Engineer: The target is the NADH dehydrogenase I subunit C protein from Haloarculaceae.

Target sequence: MTPSQLKRKLDDELSALLAASEEHDCGRLEFVLADRGDLVEAVTTLQELGITHLITITGVDAGDEIEVLYHFLRYGEYDDGDLGEGVELTIRAIVPKADPTIETLTDVLPGATLYERELMDMLGVEVTGHPNPEKLLLADDFDGGPPLRAENLEVN

Starting minibinder: GLYRLMFLNRLLYLLEEAAKRGKKKTVKYLLKEIKKRAEKQSEKIRKAFKEVIKYSGDIQSKEFLKAIRKMQKVVLKEIRELQ

Here is the predicted structure of the unmutated complex.
């Protein structure tokens, strides 16, 4: 499935939830939610379409807003070689700094739990419904080096 | 291991976002952290990082962004092979 074919399919399946969508020159897709409250529904729709691999969650401090980016991979066909080319796509949720909350994906994507904890630590976004919101102490058990903070002091 | 590759990949996605936004200090920091971790990885990953460094003089160039994305693909492939 080409990036253009996937974009058309996802535009159709997600249309009521999207403010925008774009195919970038590199072949990556981006889908901007009109309402951050539709995140779980959007991701559930991706799962129903077989898009279940969450690469990572990143966040960007965009001034008055925090952009939370959910990076997914749509695998290519197995018969196309190793992993095939695959198509990367991003769900972008806009979160106001004045009310920095977003709903957990844990019920639909249990593997998101670790990335969501880091989102809370790095950007101060509350992930509502997260099973372990107080696991900051357990972050010291990870052998990953210093945690990345969205604050300029931590990233500089 | 798998966890180290996943962390490296997250740094690469953060690097791409910082580069697109022209955040030079953030890019410099992330390149330093990626270097430390990439040195402990496969030859394919180390080679891909050399390309990222090659174009790091202009962090908003198409060449720099393309090198970052290529390294992301290499790391993702190795993550999948371990899963």
């Amino acid at each position: 499935m080409t990036p253009s074919q996937l974009k058309r399919k996802l535009d159709d399946e997600l249309s009521a939830l999207l403010a925008a969508s774009e195919e970038h020159d590199c072949g990556r897709l981006e889908f901007v939610l009109a309402d951050r409250g539709d995140l779980v529904e959007a991701v559930t729709t991706l799962q129903e379409l077989g898009i279940t691999h969450l690469i990572t969650i990143t966040g960007v401090d965009a001034g008055d807003e925090i952009e939370v980016l959910y990076h997914f991979l749509r695998y290519g066909e197995y018969d196309d070689g190793d992993l095939g080319e695959g198509v990367e796509l991003t769900i972008r949720a806009i979160v106001p700094k004045a009310d920095p909350t977003i709903e957990t994906l844990t019920d639909v994507l249990p593997g998101a739990t670790l990335y969501e904890r880091e989102l809370m630590d790095m950007l101060g976004v509350e992930v509502t419904g997260h099973p372990n919101p107080e696991k900051l102490l357990l972050a010291d058990d990870f052998d990953g080096g210093p945690p990345l903070r969205a604050e300029n002091l931590e990233v500089n | 291991g798998l966890y180290r590759l996943m962390f490296l990949n997250r740094l690469l996605y953060l690097l791409e976002e910082a580069a697109k936004r022209g955040k030079k200090k953030t890019v410099k920091y992330l390149l330093k952290e990626i270097k430390k971790r990439a040195e402990k990885q496969s030859e394919k990953i180390r080679k891909a990082f050399k390309e990222v460094i090659k174009y790091s003089g202009d962090i908003q160039s198409k060449e720099f962004l393309k090198a970052i994305r290529k390294m992301q693909k290499v790391v993702l492939k190795e993550i999948r092979e371990l899963q």

Analyst: All structures and binding outcomes here are computed predictions, not measurements.

Engineer: What happens with leucine in place of the binder's Glu33?

Analyst: Glu33, on helix 2, has no lasting contact with the target. The mutant comes out level with the start in the prediction, so the start remains the working design. Leucine finds no steady partner either, and contacts gained elsewhere, including with the target's Leu153, bring no clear benefit.

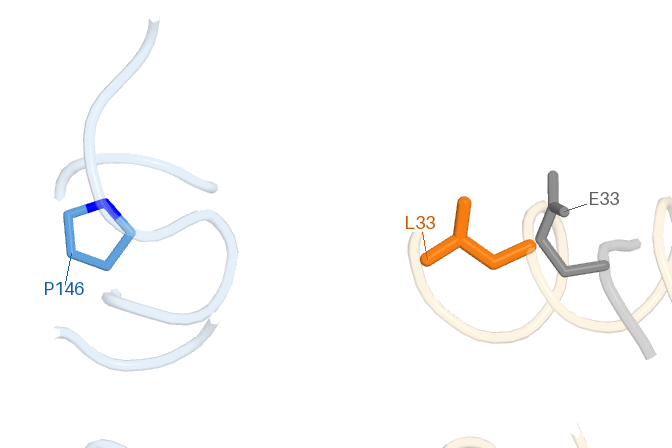
Leucine in place of Glu33 near the target's Pro146, with the old side chain gray, the new one orange and target residues blue. Only one of the repeated predictions is pictured each time, with dashes for its possible hydrogen bonds; the text counts only contacts that most of the models share.

Engineer: And serine in place of Glu17, on helix 1?

Analyst: Glu17 rests against the target's Val60 and Leu69. This mutant comes out behind in the prediction, with no reliable bound arrangement. Serine may be too short to cover those nonpolar residues as glutamate's carbon stem does.

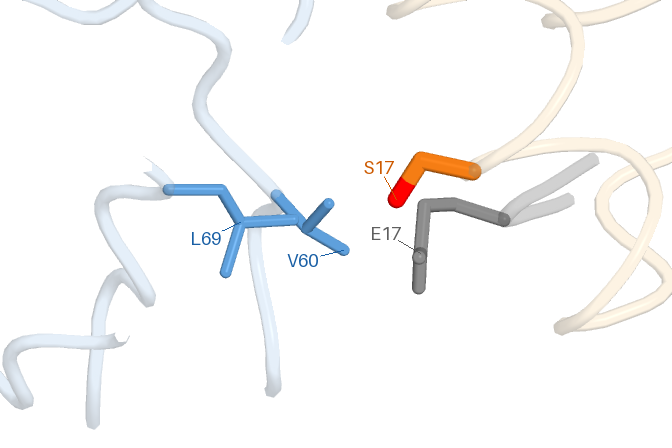
Serine in place of Glu17, with the target's Val60 and Leu69.

Engineer: What about arginine in place of Gln72, on helix 4?

Analyst: Gln72 hydrogen-bonds to the target's Arg28. The prediction puts the swap behind the working design and leaves the binder's placement uncertain. Plausibly, arginine removes a hydrogen-bond acceptor while bringing its positive charge toward another.

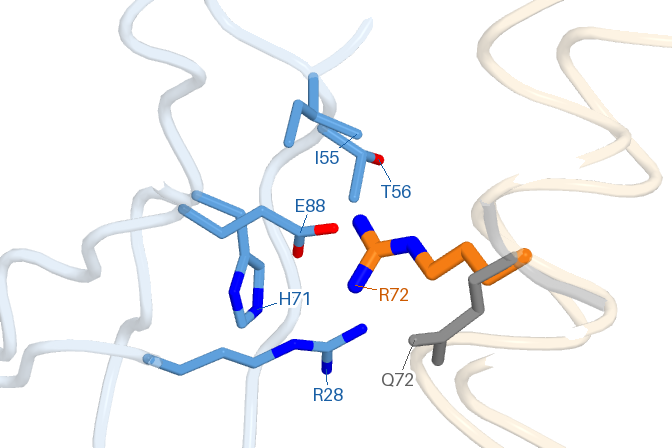
Arginine in place of Gln72, overlaid on the earlier pose, with the target's Arg28, His71 and Glu88.

Engineer: And phenylalanine in place of Gln72?

Analyst: The same bond to the target's Arg28 is at stake, and this mutant also comes out behind, without a dependable pose. Phenylalanine is uncharged, so repulsion cannot explain both results. The likelier common cause is that neither replacement can accept glutamine's hydrogen bond.

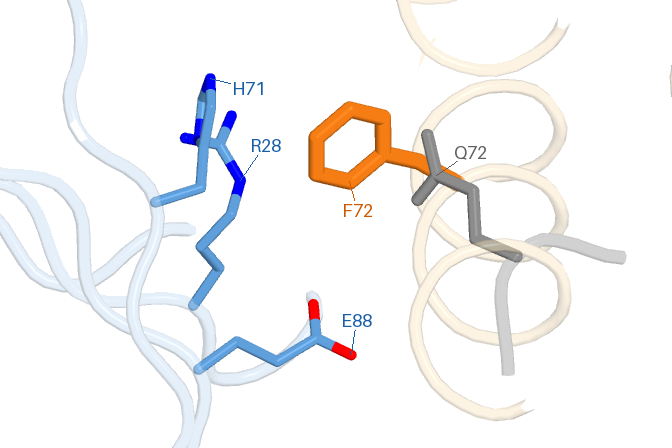
Phenylalanine in place of Gln72, with the target's Arg28, His71 and Glu88.

Engineer: How does tyrosine in place of Leu14 fare?

Analyst: Leu14, on helix 1, sits against the target's Thr58 and Leu148. Tyrosine comes out ahead in the prediction and joins the working design. It keeps those partners and reaches the target's Gly59 and Met122, while the binder shifts and its Arg10 meets the target's Thr56. The larger ring probably fills this largely nonpolar patch more completely.

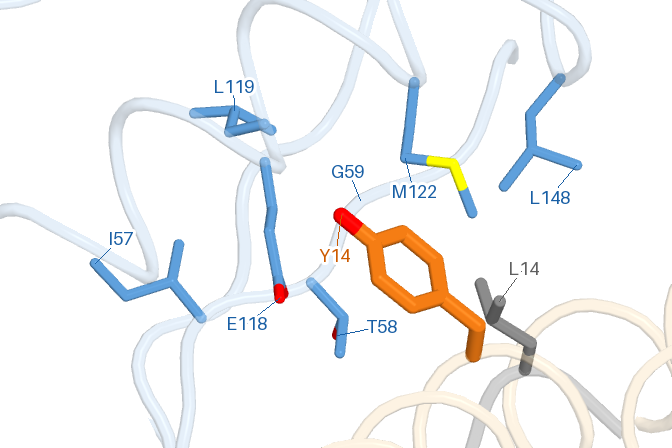
Tyrosine in place of Leu14, with the target's Thr58, Gly59, Met122 and Leu148.

Engineer: What does lysine in place of Arg21 do?

Analyst: Arg21, on helix 1, leans on the target's Val60 and forms a salt bridge with its Glu67, close to its positive Arg92. The mutant comes out far ahead in the prediction and becomes the working design. Lysine has the same neighbors, so its contacts don't explain the gain. Elsewhere, the binder's Glu17 draws away from the target's Val60 and like-charged Glu67, which might ease some repulsion.

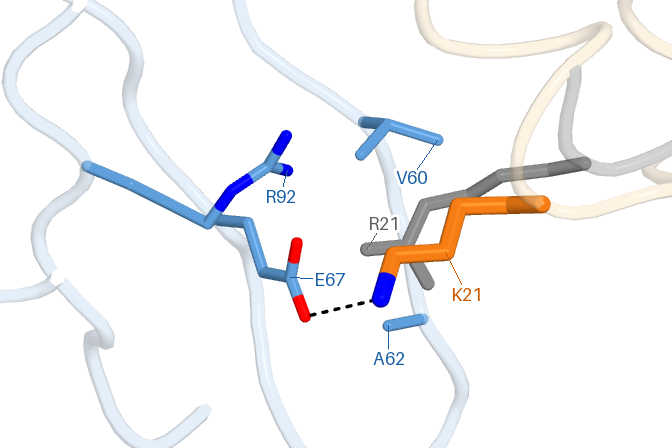
Lysine in place of Arg21, with the target's Val60, Glu67 and Arg92.

Engineer: What about tyrosine in place of Lys23?

Analyst: Lys23, in the loop after helix 1, hydrogen-bonds to the backbone of the target's Asp61. The prediction has this swap far behind. Tyrosine retains that bond and adds packing against the target's Val60 and Asp61, although the binder's Lys25 leaves the target's Leu153. The contacts offer no clear explanation; perhaps a positive charge suits this acidic neighborhood better than a ring.

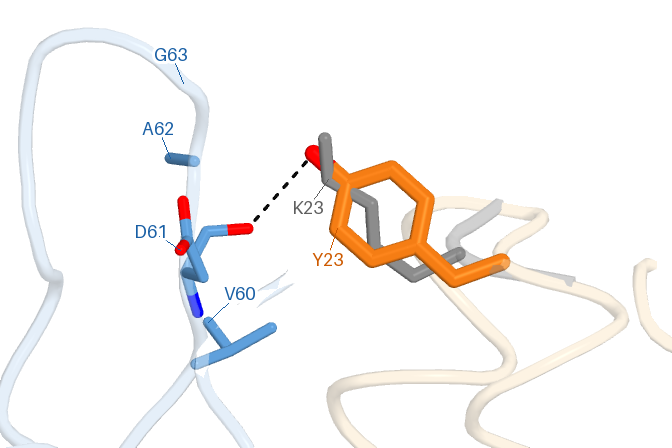
Tyrosine in place of Lys23, with the target's Val60, Asp61 and Ala62.

Engineer: And valine in place of Lys25, on helix 2?

Analyst: Lys25 lies against the target's Leu153 and Glu154, forming a salt bridge with the latter. The mutant comes out about even, so lysine stays. Valine gives up the bridge but still touches the target's Leu153, which the binder's Thr26 now meets too. Either the bridge contributes little or the added packing offsets its loss.

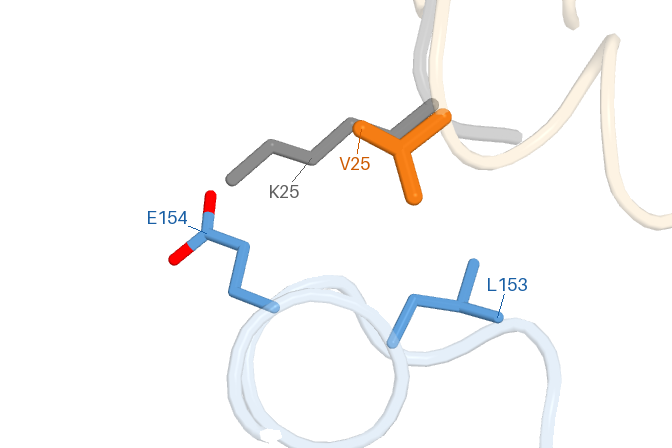
Valine in place of Lys25, with the target's Leu153 and Glu154.

Engineer: How about proline in place of Tyr13?

Analyst: Tyr13, on helix 1, nestles against the target's Ile55, Thr56 and His71 and hydrogen-bonds to its Glu88. Proline comes out far behind in the prediction. Of those partners it keeps only Thr56, and the binder's Phe7 and Arg10 lose contacts as well. Removing the ring and hydroxyl is probably costly, and proline, lacking a backbone amide hydrogen, may also distort the helix.

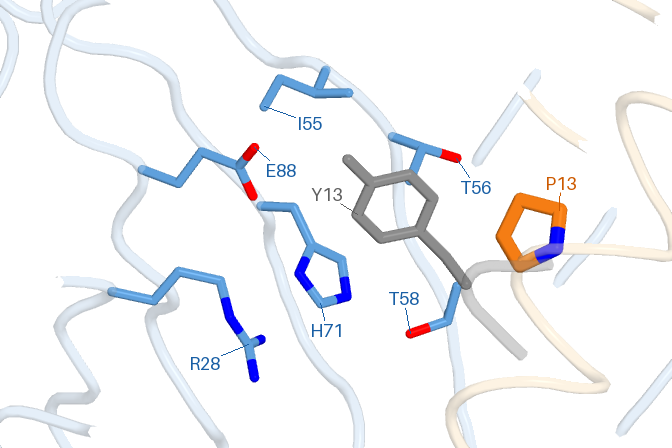
Proline in place of Tyr13, with the target's Ile55, Thr56, His71 and Glu88.

Engineer: What comes of histidine in place of Lys73?

Analyst: Lys73, on helix 4, makes a salt bridge with the target's Glu85. The prediction is essentially unchanged, and the swap is not kept. Histidine only grazes the target's Arg28, and the bridge from the binder's Lys25 to the target's Glu154 also disappears. Neither charge pair seems essential.

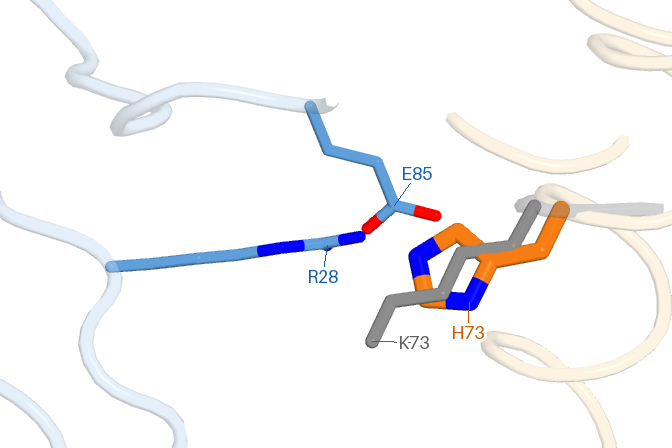
Histidine in place of Lys73, with the target's Arg28 and Glu85.

Engineer: And tyrosine in place of Arg10, on helix 1?

Analyst: Arg10 lies along the target's Thr56, Tyr115 and Glu118, pairing its charge with that glutamate. This mutant comes out behind in the prediction. Tyrosine hydrogen-bonds to the target's backbone at Glu118 and Leu119 and presses against its Glu118 and Met122. Those gains apparently fail to offset losing the salt bridge and the target's Thr56, and a rigid ring may fit awkwardly here.

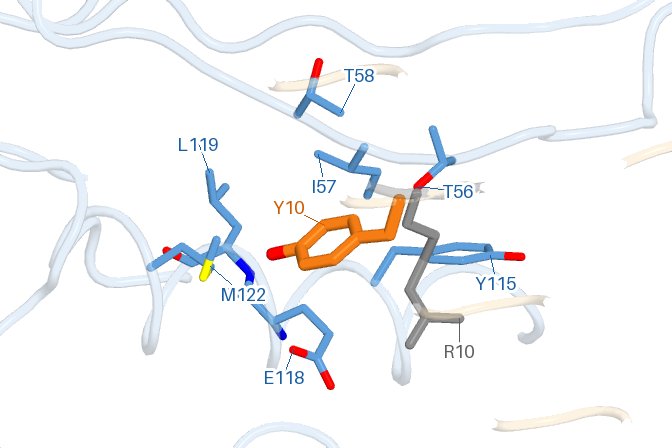
Tyrosine in place of Arg10, with the target's Thr56, Glu118, Leu119 and Met122.

Engineer: What about glutamine in place of Tyr13?

Analyst: That again replaces the residue touching the target's Ile55, Thr56, His71 and Glu88. The mutant lands far behind, and the prediction cannot place it with confidence. Glutamine is comfortable in helices, so the simplest reading of both swaps is that tyrosine's own packing and hydrogen bond matter, beyond any helix damage from proline.

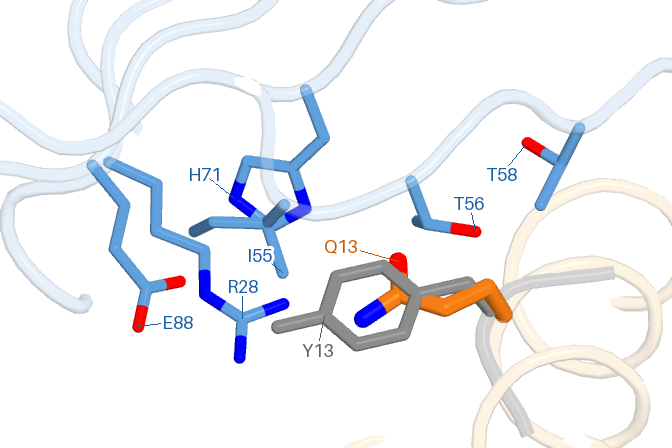
Glutamine in place of Tyr13, with the target's Ile55, Thr56, His71 and Glu88.

Engineer: And leucine in place of Tyr14, with Lys21 now in the binder?

Analyst: Tyr14 covers the target's Thr58, Gly59, Met122 and Leu148. Restoring leucine puts the mutant far behind in the prediction. It reaches only Thr58 and Leu148 on the target, and the binder's Arg10 and Leu30 lose the target's Thr56 and Leu148, respectively. This suggests that the ring both fills space and helps seat other binder residues.

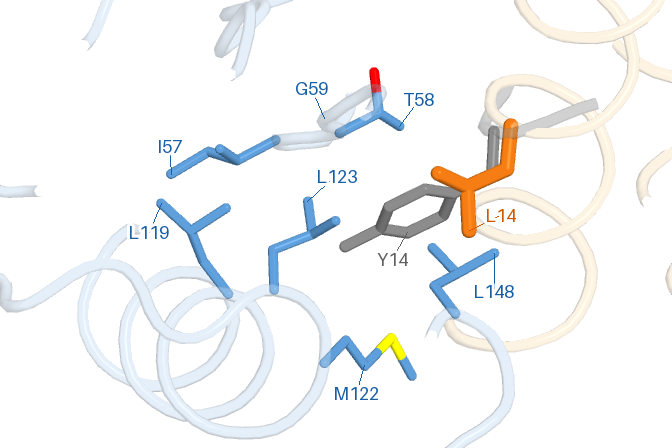
Leucine in place of Tyr14, with the target's Thr58, Gly59, Met122 and Leu148.

Engineer: How does arginine in place of Tyr14 compare?

Analyst: It removes the same ring from the patch around the target's Met122 and Leu148. It too comes out far behind, with no trustworthy pose. Length alone seems insufficient, and a charged tip is probably a poor match for this nonpolar surface.

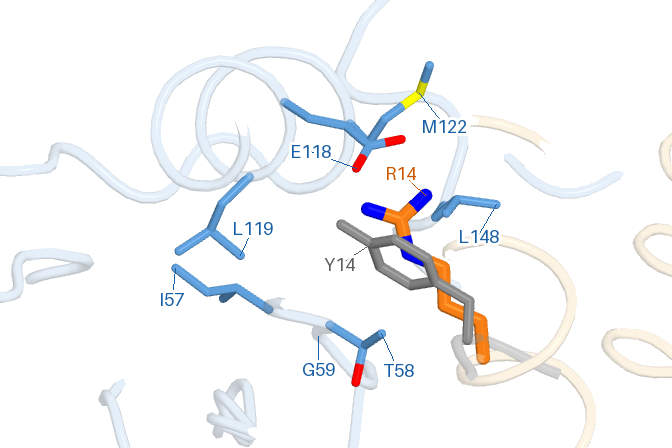
Arginine in place of Tyr14, with the target's Thr58, Met122 and Leu148.

Engineer: What happens with phenylalanine in place of Leu11?

Analyst: Leu11, on helix 1, just brushes the target's Met122. Mutant and working design come out level, so leucine remains. The new ring settles onto that methionine, but the binder's Phe7 loses contact with it and with the target's Glu118. The swap appears to trade one source of packing for another.

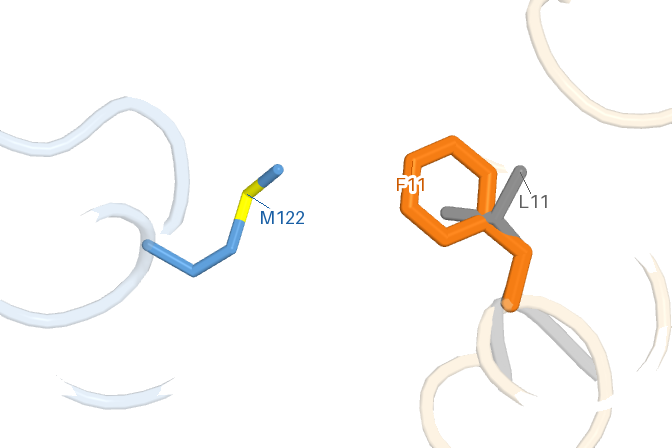
Phenylalanine in place of Leu11, with the target's Met122.

Engineer: And serine in place of Arg10?

Analyst: Arg10 still touches the target's Thr56 and Tyr115 and bridges to its Glu118. Serine comes out far ahead in the prediction and enters the working design. It hydrogen-bonds to the target's Thr56 and Glu118. The binder's Met6, Phe7 and Tyr13 gain contacts with the target's Tyr115, Leu137 and Thr58, respectively, though Phe7 leaves the target's Met122. A small polar residue may let the helix settle better than bulky arginine or tyrosine does, even without a salt bridge.

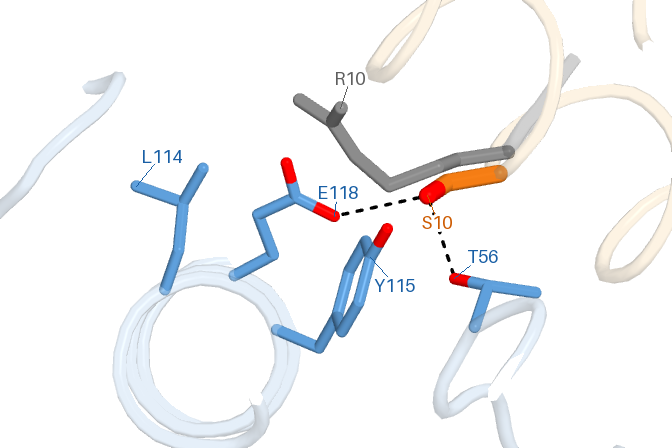
Serine in place of Arg10, with the target's Thr56, Tyr115 and Glu118.

Engineer: What about asparagine in place of Tyr3?

Analyst: Tyr3, near the start of helix 1, rests on the target's Leu136 and Leu137. The prediction shows no real change, and tyrosine stays. Asparagine makes no persistent contact with the target, which suggests that packing at this end of the helix contributes little.

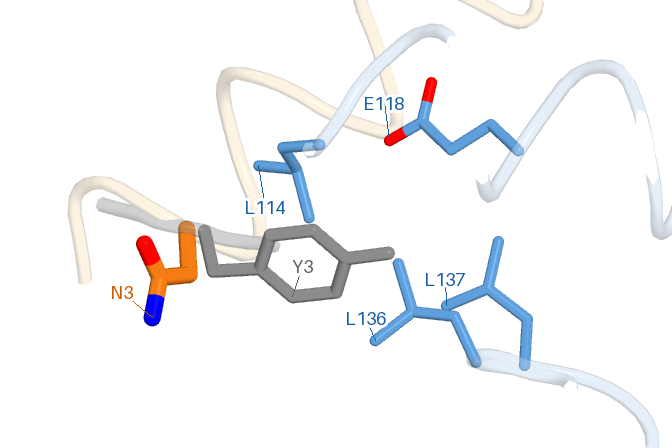
Asparagine in place of Tyr3, with the target's Leu136 and Leu137.

Engineer: And glutamate in place of Arg69, on helix 4?

Analyst: Arg69 lies against the target's Cys26 and Arg28, putting positive charges close together. The mutant comes out about even in the prediction and is not carried forward. Glutamate touches the same residues and removes the like-charge pairing, but forms no salt bridge. Charge seems to matter little here.

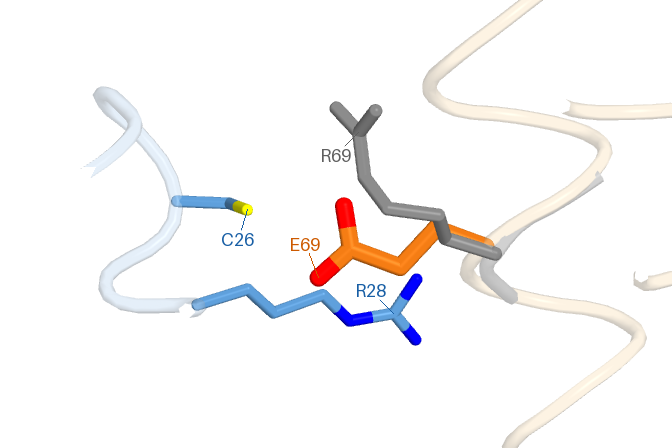
Glutamate in place of Arg69, with the target's Cys26 and Arg28.

Engineer: Which design is best overall?

Analyst: The one with serine in place of Arg10, tyrosine in place of Leu14 and lysine in place of Arg21. It comes out far ahead of the start in the prediction, with a confidently modelled interface.

Final sequence: GLYRLMFLNSLLYYLEEAAKKGKKKTVKYLLKEIKKRAEKQSEKIRKAFKEVIKYSGDIQSKEFLKAIRKMQKVVLKEIRELQ

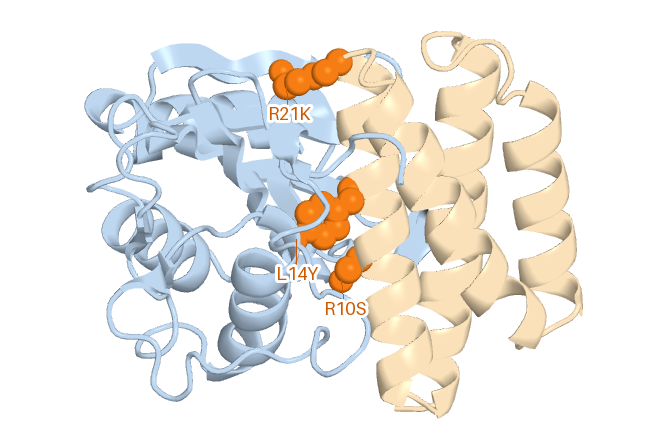
The final complex, with the target pale blue, the binder pale orange and side chains that differ from the start as orange spheres.

Engineer: So what does this target want from a binder?

Analyst: The predictions favor an interface built around helix 1, with tyrosines at binder positions 13 and 14. The first lies against the target's Ile55, Thr56, Thr58 and His71 and bonds to its Glu88, while the second spans its Thr58, Gly59, Met122 and Leu148. Position 10 does best with small, polar serine facing the target's Thr56 and Glu118, and position 21 with lysine facing its Glu67.

Around that core, the predictions favor keeping the binder's Glu17 for its reach, Lys23 beside the target's Asp61, and Gln72 as a hydrogen-bond partner for the target's Arg28. Binder positions 3, 11, 25, 33, 69 and 73 each tolerate the swap tried, without gain.

They weigh against removing either central tyrosine, shortening position 17, putting a ring at 10 or 23, or giving 72 a side chain that cannot accept its hydrogen bond. Extra contacts and salt bridges alone are a poor guide to predicted binding here; how a side chain fits its site appears to matter more.